Interviewer: What is the target, and where does the binder sit on it?

Designer: It is a 50S ribosomal protein L7ae-like protein from Bacillota. The binder, an antibody Fv, covers several strands and the neighbouring helices and loops. All structures and binding outcomes here are computed, not measured.

Interviewer: The target sequence is: MIGDAERSKLQVGYKQAVRALNENKASKVFVAEDCDDHIKDGVSKIAMQSNTPVFFISTMKELGNMCKIEVGASCAVVLK

The starting antibody is: VH: EVQLVQSGAEVKKPGASVKVSCKASGYNFTSSLIHWVRQAPGQGLEWIGGIFATSGKPFYRRKFQGRVTMTADTSTSTVYMELSSLRSEDTAVYYCARLDILIIALAYWGQGTLVTVSS VL: DVQVTQSPSSLSASVGDRVTITCRSSESKELGNYRLFLSWYLHKPGKAPQLLIYEVSNRLSGVPDRFSGSGSGTDFTLTISSLQPEDFATYYCQQLMPYLVTFGQGTKVEIK

The two are predicted to dock like this:
Amino acid sequence: MIGDAERSKLQVGYKQAVRALNENKASKVFVAEDCDDHIKDGVSKIAMQSNTPVFFISTMKELGNMCKIEVGASCAVVLK
Amino acid sequence: EVQLVQSGAEVKKPGASVKVSCKASGYNFTSSLIHWVRQAPGQGLEWIGGIFATSGKPFYRRKFQGRVTMTADTSTSTVYMELSSLRSEDTAVYYCARLDILIIALAYWGQGTLVTVSS
Amino acid sequence: DVQVTQSPSSLSASVGDRVTITCRSSESKELGNYRLFLSWYLHKPGKAPQLLIYEVSNRLSGVPDRFSGSGSGTDFTLTISSLQPEDFATYYCQQLMPYLVTFGQGTKVEIK
């Protein structure tokens, strides 16, 4: 109910987030604070270059739950 | 449905501390980030800070830095806000609110806790 | 520093009136594109604040369609197209960044 429109445009994963950022198709990016630093720093750098807002979620488990998958997620992106 | 239930009203003397609890329950896909907001009599809403409930990582509004401590107990899904060195100006209703990360807004609010600081 | 300035501080209106409340965010470079994460809340005495509009113009599910939000740049508005008796309350805009939440001063909407 809450966030259904945003969830319909949600893509999960580092590769999906980077692709969307590089193509200027990302409206916002989510990053798990407990993921690998190279993923966190990499996505954040690319998002900064494209002026895309980044928001943090405590854990990969919680990000995975938000994305409705049974595993943790390091990143997710909401498309424009 | 997400519910936030706060501890009961408190009466404190100046110089004391108060610790307010906020217990979360219900289904939540999107956030473990709890914010604290207060409203003093005749005043608007004032943000105090927030905490990532699972990691226990807090962040505070600069005005409250050094007087506020936020902690979390993931086993009971409860967060706490402690405000020290109380003044009469700290008399307010204190709210916890859970951020819905997908919509980036405070979608779920506790019922409020009245804290009265008086001699 | 991020500031959000809301106007008017109060207004008097009758049932059926169109009400417009404005919110202006500061021109801080820290905001950048985070400026779009602006929300509107309704607050009545003795009750918790209630989210109405998120991300400038998105009405939360269950909020009547007489409430609408708009804006761009630093200027944002909440409009109530036909005020109802239950709409007499104090309204707040709110700017959100990852580690900073800023509320406007509030607009009290009173019955004329």
């Amino acid at each position: 109910m809450i966030g259904d429109a945003e969830r319909s445009k949600l893509q999960v994963g580092y590769k999906q987030a980077v692709r969307a950022l590089n193509e200027n198709k990302a409206s916002k990016v989510f990053v798990a604070e407990d993921c690998d630093d190279h993923i966190k720093d990499g996505v954040s750098k690319i998002a900064m270059q494209s002026n895309t807002p980044v928001f943090f979620i405590s854990t990969m488990k919680e990000l995975g739950n938000m994305c409705k998958i049974e595993v943790g997620a390091s990143c997710a992106v909401v498309l424009k | 449905e997400v519910q936030l239930v706060q501890s009961g009203a408190e009466v404190k003397k100046p110089g004391a501390s108060v610790k307010v609890s906020c217990k979360a329950s219900g289904y939540n896909f999107t956030s473990s980030l709890i914010h604290w907001v207060r409203q003093a009599p005749g005043q608007g809403l004032e943000w105090i800070g927030g905490i990532f409930a699972t990691s226990g990582k807090p962040f505070y509004r600069r005005k409250f830095q050094g007087r506020v401590t936020m902690t979390a107990d993931t086993s009971t899904s409860t967060v706490y806000m402690e405000l020290s060195s109380l003044r009469s100006e700290d008399t307010a209703v204190y709210y916890c609110a859970r951020l819905d990360i997908l919509i980036i807004a405070l979608a779920y609010w506790g019922q409020g806790t009245l804290v009265t600081v008086s001699s | 520093d991020v500031q959000v300035t809301q106007s008017p501080s109060s207004l008097s209106a009758s049932v059926g009136d169109r009400v417009t409340i404005t919110c202006r965010s500061s021109e801080s470079k820290e905001l950048g594109n985070y400026r779009l994460f602006l929300s509107w809340y309704l607050h009545k005495p003795g009750k918790a604040p209630q989210l109405l509009i998120y991300e400038v113009s998105n009405r939360l599910s269950g909020v009547p369609d007489r409430f609408s939000g708009s804006g761009s740049g630093t200027d944002f508005t909440l409009t109530i197209s036909s005020l109802q008796p239950e709409d007499f309350a104090t309204y707040y805009c709110q700017q959100l960044m990852p580690y900073l939440v800023t509320f406007g001063q509030g607009t009290k909407v009173e019955i004329k």

Designer: Numbering runs sequentially along each chain. I mark antibody residues as heavy or light; all others are the target's. The best design so far is the reference.

Interviewer: Heavy T54 touches T59 and hydrogen-bonds to E62. Judge the heavy T54G variant: does binding drop?

Designer: No, it is predicted to hold steady, and the reference stays. Glycine only grazes S58, but heavy N28 and S31 pick up E62, which may compensate.

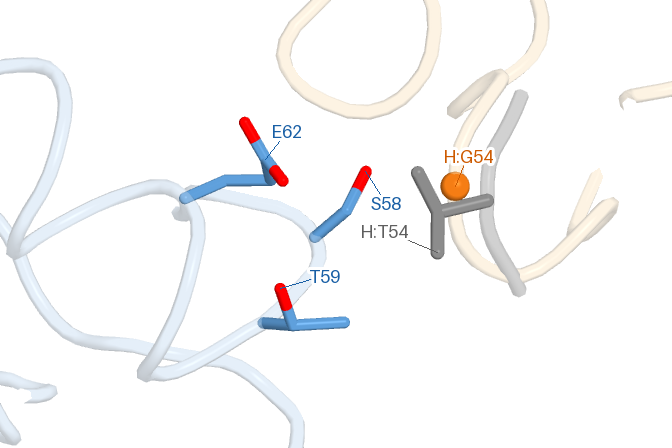
Heavy T54G near S58, T59 and E62, with the old side chain gray, the new orange and target residues blue. In every panel, a dashed line is a polar contact in that particular model; the text goes by what most predictions agree on, which may be fewer bonds.

Interviewer: Light L36, in CDR-L1, has no steady target contact. Is light L36K bad news for binding?

Designer: No, the prediction is very good news, and this becomes the reference. Lysine hydrogen-bonds to both the side chain and backbone of S27. Its long reach and amine tip probably turn an idle position into an anchor.

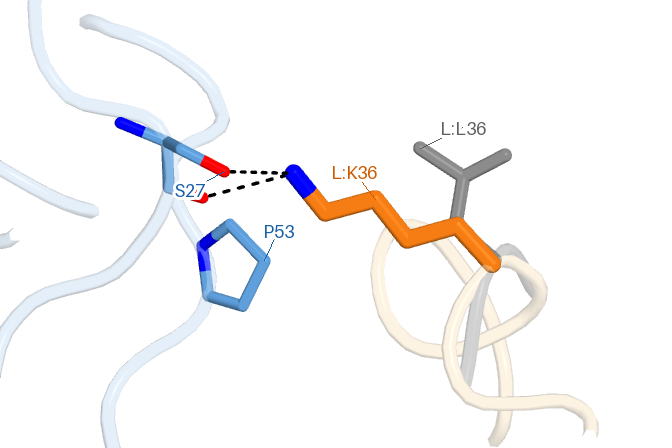
Light L36K near S27 and P53.

Interviewer: In CDR-H1, heavy T30 has no steady contact and heavy S31 touches N65. What happens with heavy T30V/S31R?

Designer: Predicted binding gets much weaker. Valine skims S58 and E62, while arginine lies against E62 and heavy F52 loses that contact. Crowding is plausible, though neither mutation is isolated.

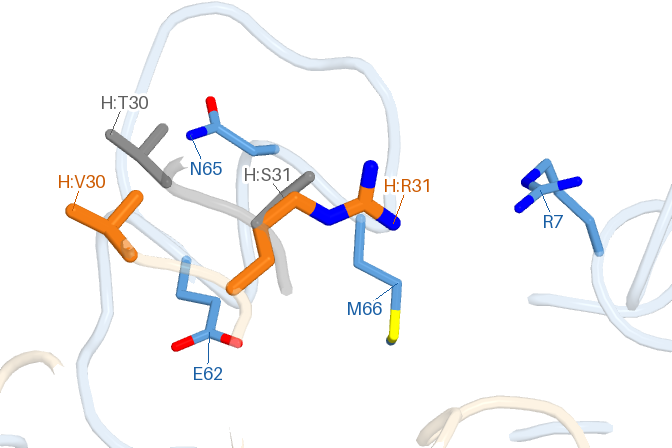
Heavy T30V/S31R near R7, E62, N65 and M66.

Interviewer: Heavy A53 grazes E62; light N33 hydrogen-bonds to N51 and touches P53. Does heavy A53K/light N33W render the binder less effective?

Designer: Yes, far less effective in the model. Lysine finds no steady partner. Tryptophan spreads over M48, N51, T52 and P53 without the hydrogen bonds, and light Y34 loses its packing against V54. Either mutation could be responsible.

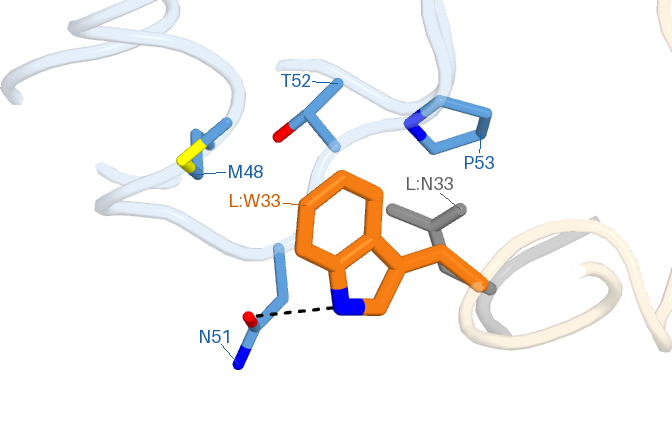
Light N33W near M48, N51, T52 and P53.

Interviewer: Heavy L102, in CDR-H3, touches R7 and L10 and hydrogen-bonds to K28 through its backbone. Light Y34 lies along P53 to F55, hydrogen-bonding to the V54 backbone. Judge heavy L102F/light Y34W: does binding drop?

Designer: Yes, predicted binding drops sharply. Phenylalanine adds E6 and V78, but tryptophan loses the V54 bond, and light N33 loses its bonds to N51. The larger rings may disturb a close fit.

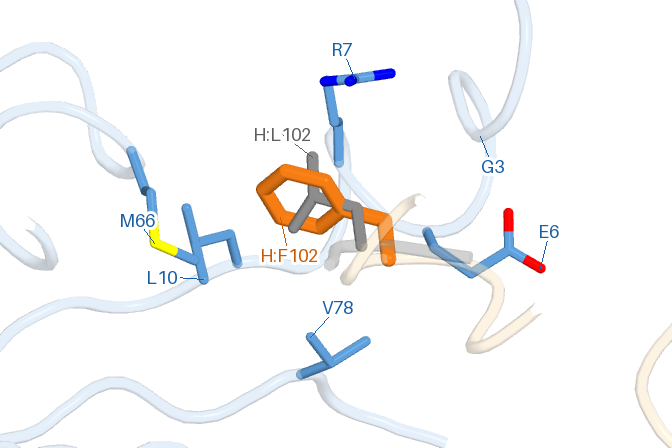
Heavy L102F near E6, R7, L10 and V78.

Interviewer: Heavy K57 forms a salt bridge with E33, and light Y34 holds that same strand. Is heavy K57Y/light Y34V bad news?

Designer: Yes, very bad news for predicted binding. No reliable pose emerges, so I can only infer that losing the charge, the tyrosine's ring and hydroxyl, or both is costly.

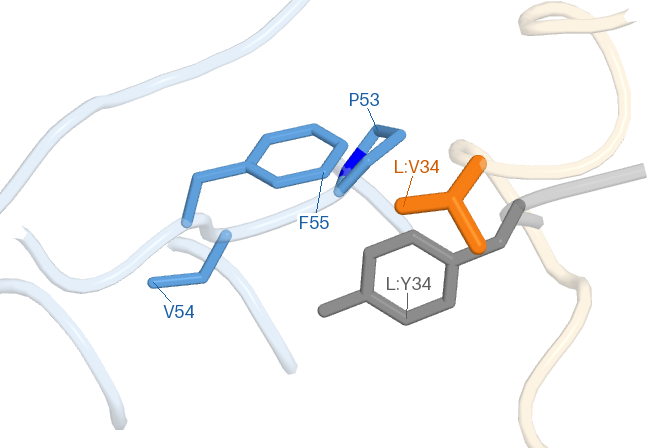
Light Y34V laid onto the reference pose, near P53, V54 and F55.

Interviewer: Light Y54, in the framework, rests against E6 and hydrogen-bonds to it. What happens with light Y54H?

Designer: Modelled binding gets weaker. Histidine hardly reaches E6, probably because it is too short to replace the tyrosine hydroxyl.

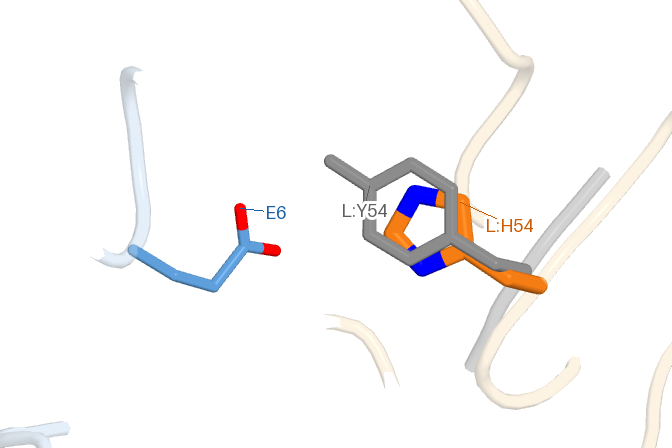
Light Y54H near E6.

Interviewer: Heavy T54 now rests against E62, and light L96 against F55. Does heavy T54G/light L96I make the binder less effective?

Designer: No, it is predicted to be more effective, and both mutations join the reference. Glycine's backbone hydrogen-bonds to E62, while isoleucine only brushes F55. That bond may help, but glycine alone is neutral in the starting design, so the credit is uncertain.

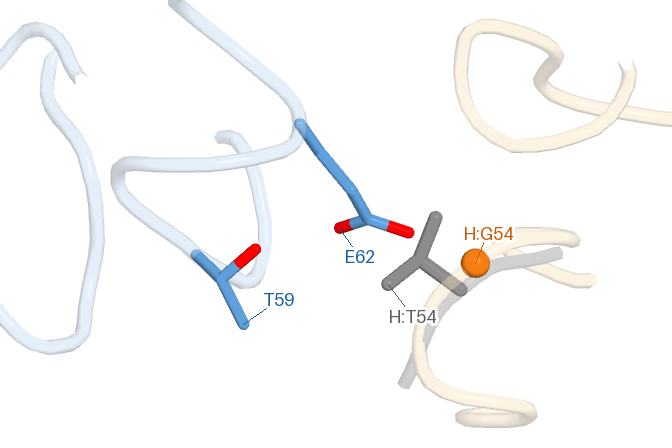
Heavy T54G near T59 and E62.

Interviewer: Heavy S31 touches N65 and M66, and light Y54 still holds E6. Judge heavy S31I/light Y54R: does binding drop?

Designer: Yes, it drops in the prediction. Isoleucine keeps only N65. Arginine forms a salt bridge with E6, but the tyrosine's packing is gone and light E55 now lies near E6. Repulsion between those acids may offset the bridge.

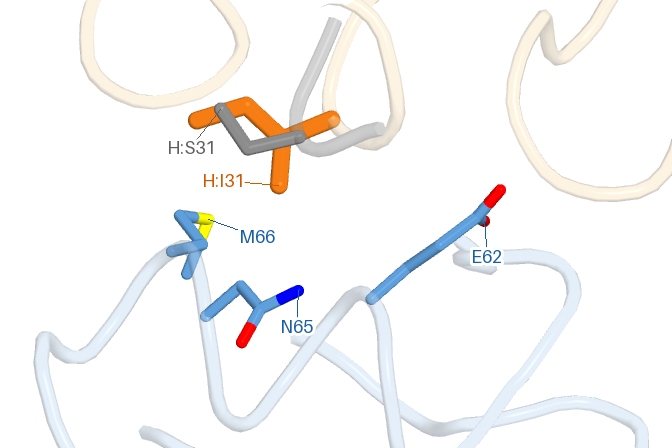
Heavy S31I near E62, N65 and M66.

Interviewer: Heavy L106, in CDR-H3, has no steady contact; light Y99, in CDR-L3, hydrogen-bonds to E33. Is heavy L106F/light Y99A bad news?

Designer: No, it's good news for computed binding, and both are carried forward. Neither new residue steadily touches the target, so the contacts don't explain the gain.

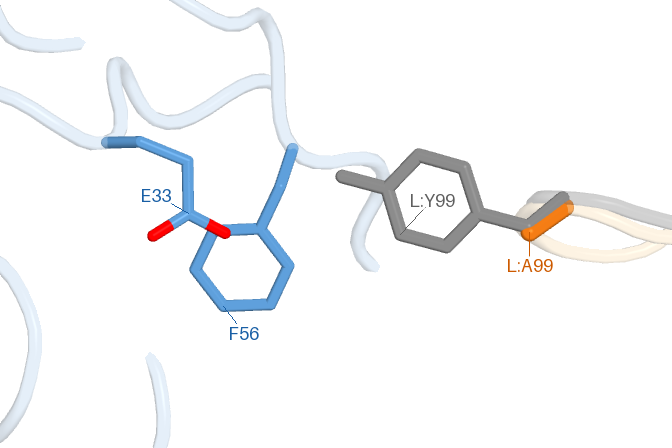
Light Y99A near E33 and F56.

Interviewer: Heavy L33 grazes M66, while heavy I101 sits against F30 and M66. What happens with heavy L33F/I101L?

Designer: Expected binding gets far weaker. Leucine keeps both partners and phenylalanine brushes F56 and I57, but heavy T30 and G54 lose their hydrogen bonds to N65 and E62. The altered shapes may shift the loops along that helix.

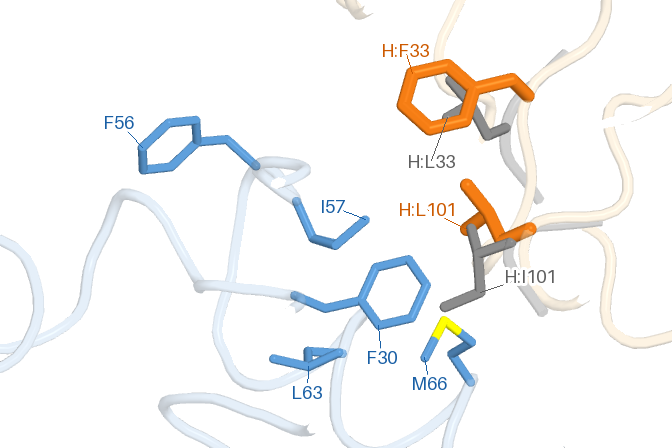
Heavy L33F/I101L near F30, F56, I57 and M66.

Interviewer: Light N33 still hydrogen-bonds to N51 and touches P53. Does light N33P render the binder less effective?

Designer: No, about equally effective by prediction, so the reference stays. Proline fits against N51, T52 and P53, and this compact packing seems to make up for the lost hydrogen bonds.

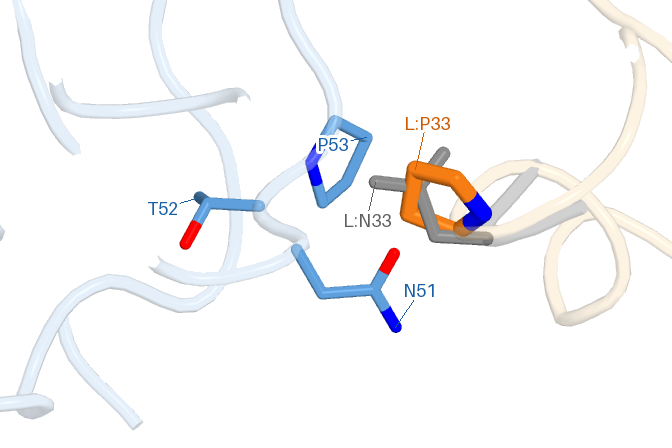
Light N33P near N51, T52 and P53.

Interviewer: Heavy N28 skims N65; heavy F52, in CDR-H2, covers I57, S58 and E62. Judge heavy N28T/F52L: does binding drop?

Designer: Yes, modelled binding drops steeply. Threonine still skims N65, but leucine keeps only S58, and heavy T30 and S31 lose their helix contacts. The broad ring may help seat both loops, though its effect isn't isolated.

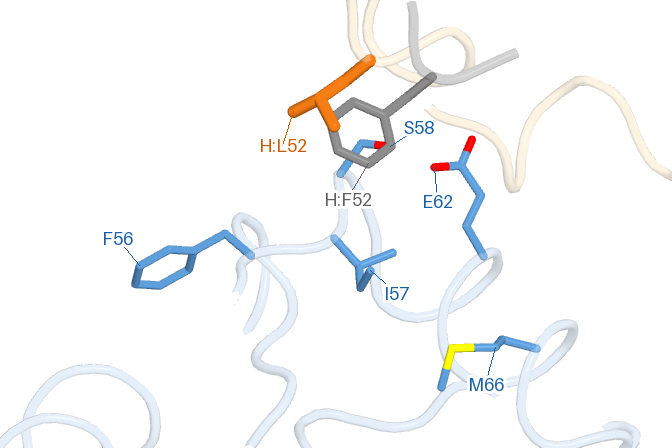
Heavy F52L near I57, S58 and E62.

Interviewer: With heavy F52 on that patch and light N33 bonded to N51, is heavy F52T/light N33Y bad news?

Designer: Yes, the prediction is very bad news. Threonine makes just a hydrogen bond to S58, and tyrosine touches N51 and P53 without bonding. Lost aromatic packing on the heavy side, added bulk on the light side, or both could explain it.

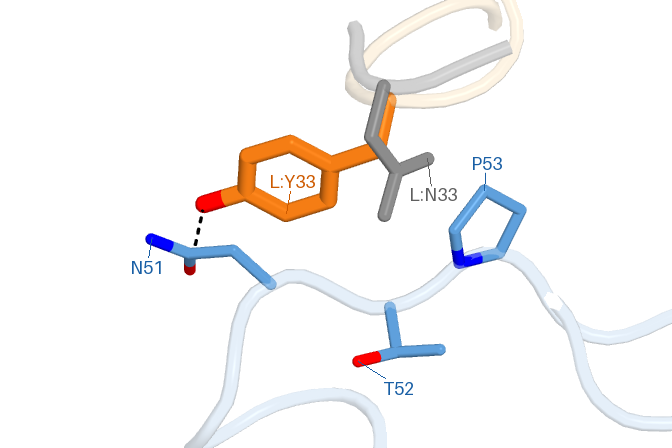
Light N33Y near N51, T52 and P53.

Interviewer: Heavy S31 lies against N65 and M66. What happens if we go with heavy S31K?

Designer: Predicted binding gets much weaker. Lysine keeps N65 but loses M66, and light N33 loses a bond to N51. Together with the arginine and isoleucine variants, this suggests that a small residue fits best here.

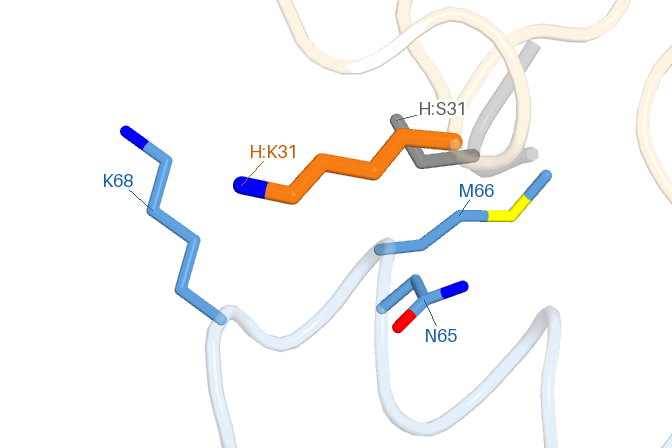
Heavy S31K near N65, M66 and K68.

Interviewer: Heavy L102 contacts R7, L10 and K28; light K36 hydrogen-bonds to S27 and touches P53. Does heavy L102E/light K36L make the binder less effective?

Designer: Yes, far less effective by prediction, with no dependable pose. It undoes the helpful lysine and puts a charge beside hydrophobic L10, and both probably hurt.

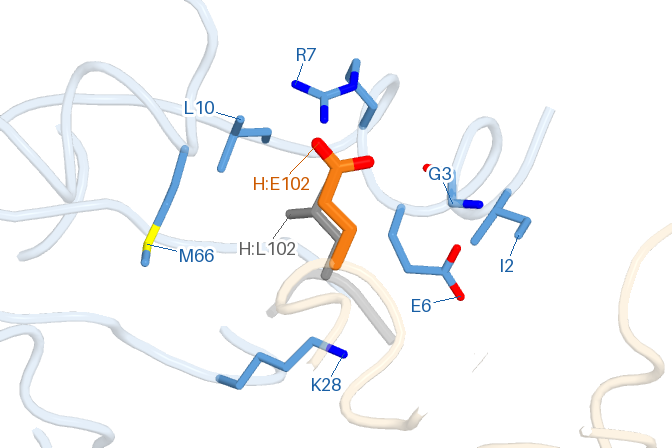
Heavy L102E laid onto the reference pose, near E6, R7, L10 and K28.

Interviewer: Which design comes out best?

Designer: The one with heavy T54G/L106F and light L36K/L96I/Y99A. Its modelled interface is confident, and it is predicted to bind far better than the start.

Its sequence is: VH: EVQLVQSGAEVKKPGASVKVSCKASGYNFTSSLIHWVRQAPGQGLEWIGGIFAGSGKPFYRRKFQGRVTMTADTSTSTVYMELSSLRSEDTAVYYCARLDILIIAFAYWGQGTLVTVSS VL: DVQVTQSPSSLSASVGDRVTITCRSSESKELGNYRKFLSWYLHKPGKAPQLLIYEVSNRLSGVPDRFSGSGSGTDFTLTISSLQPEDFATYYCQQIMPALVTFGQGTKVEIK

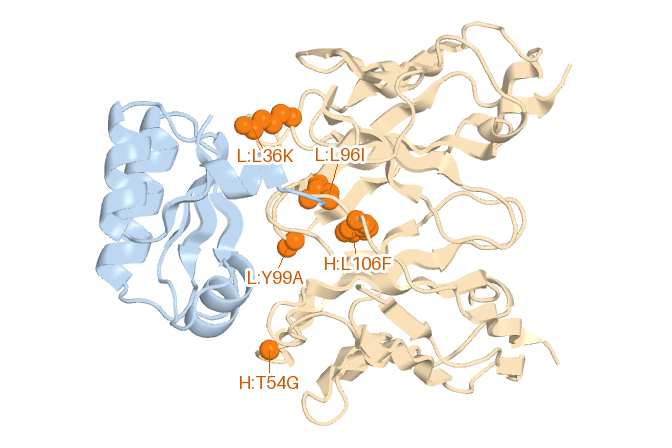
The final complex, with the target pale blue, the binder pale orange and side chains that differ from the start as orange spheres.

Interviewer: So what does this target want from a binder?

Designer: The predictions favor hydrophobic packing edged by hydrogen bonds. Single mutations give the clearest evidence: a long donor at light K36 for S27, tyrosine at light Y54 for E6, and a small residue at heavy S31 beside N65 and M66.

Contacts and paired mutations also support aromatic rings at heavy F52, over I57 to E62, and light Y34, along P53 to F55. They favor aliphatic side chains at heavy I101, against F30 and M66, and heavy L102, against R7 and L10. Heavy I104 and light F37 cover F55, and light E55 pairs with K28, though no variant tests those three.

Light position 33 accepts asparagine or proline, and the hydrogen bond from light Y99 appears dispensable. The predictions argue against bulk at heavy 31 and, less certainly, against large rings at light 33, smaller residues at heavy 52 or light 34, and an acid at heavy 102.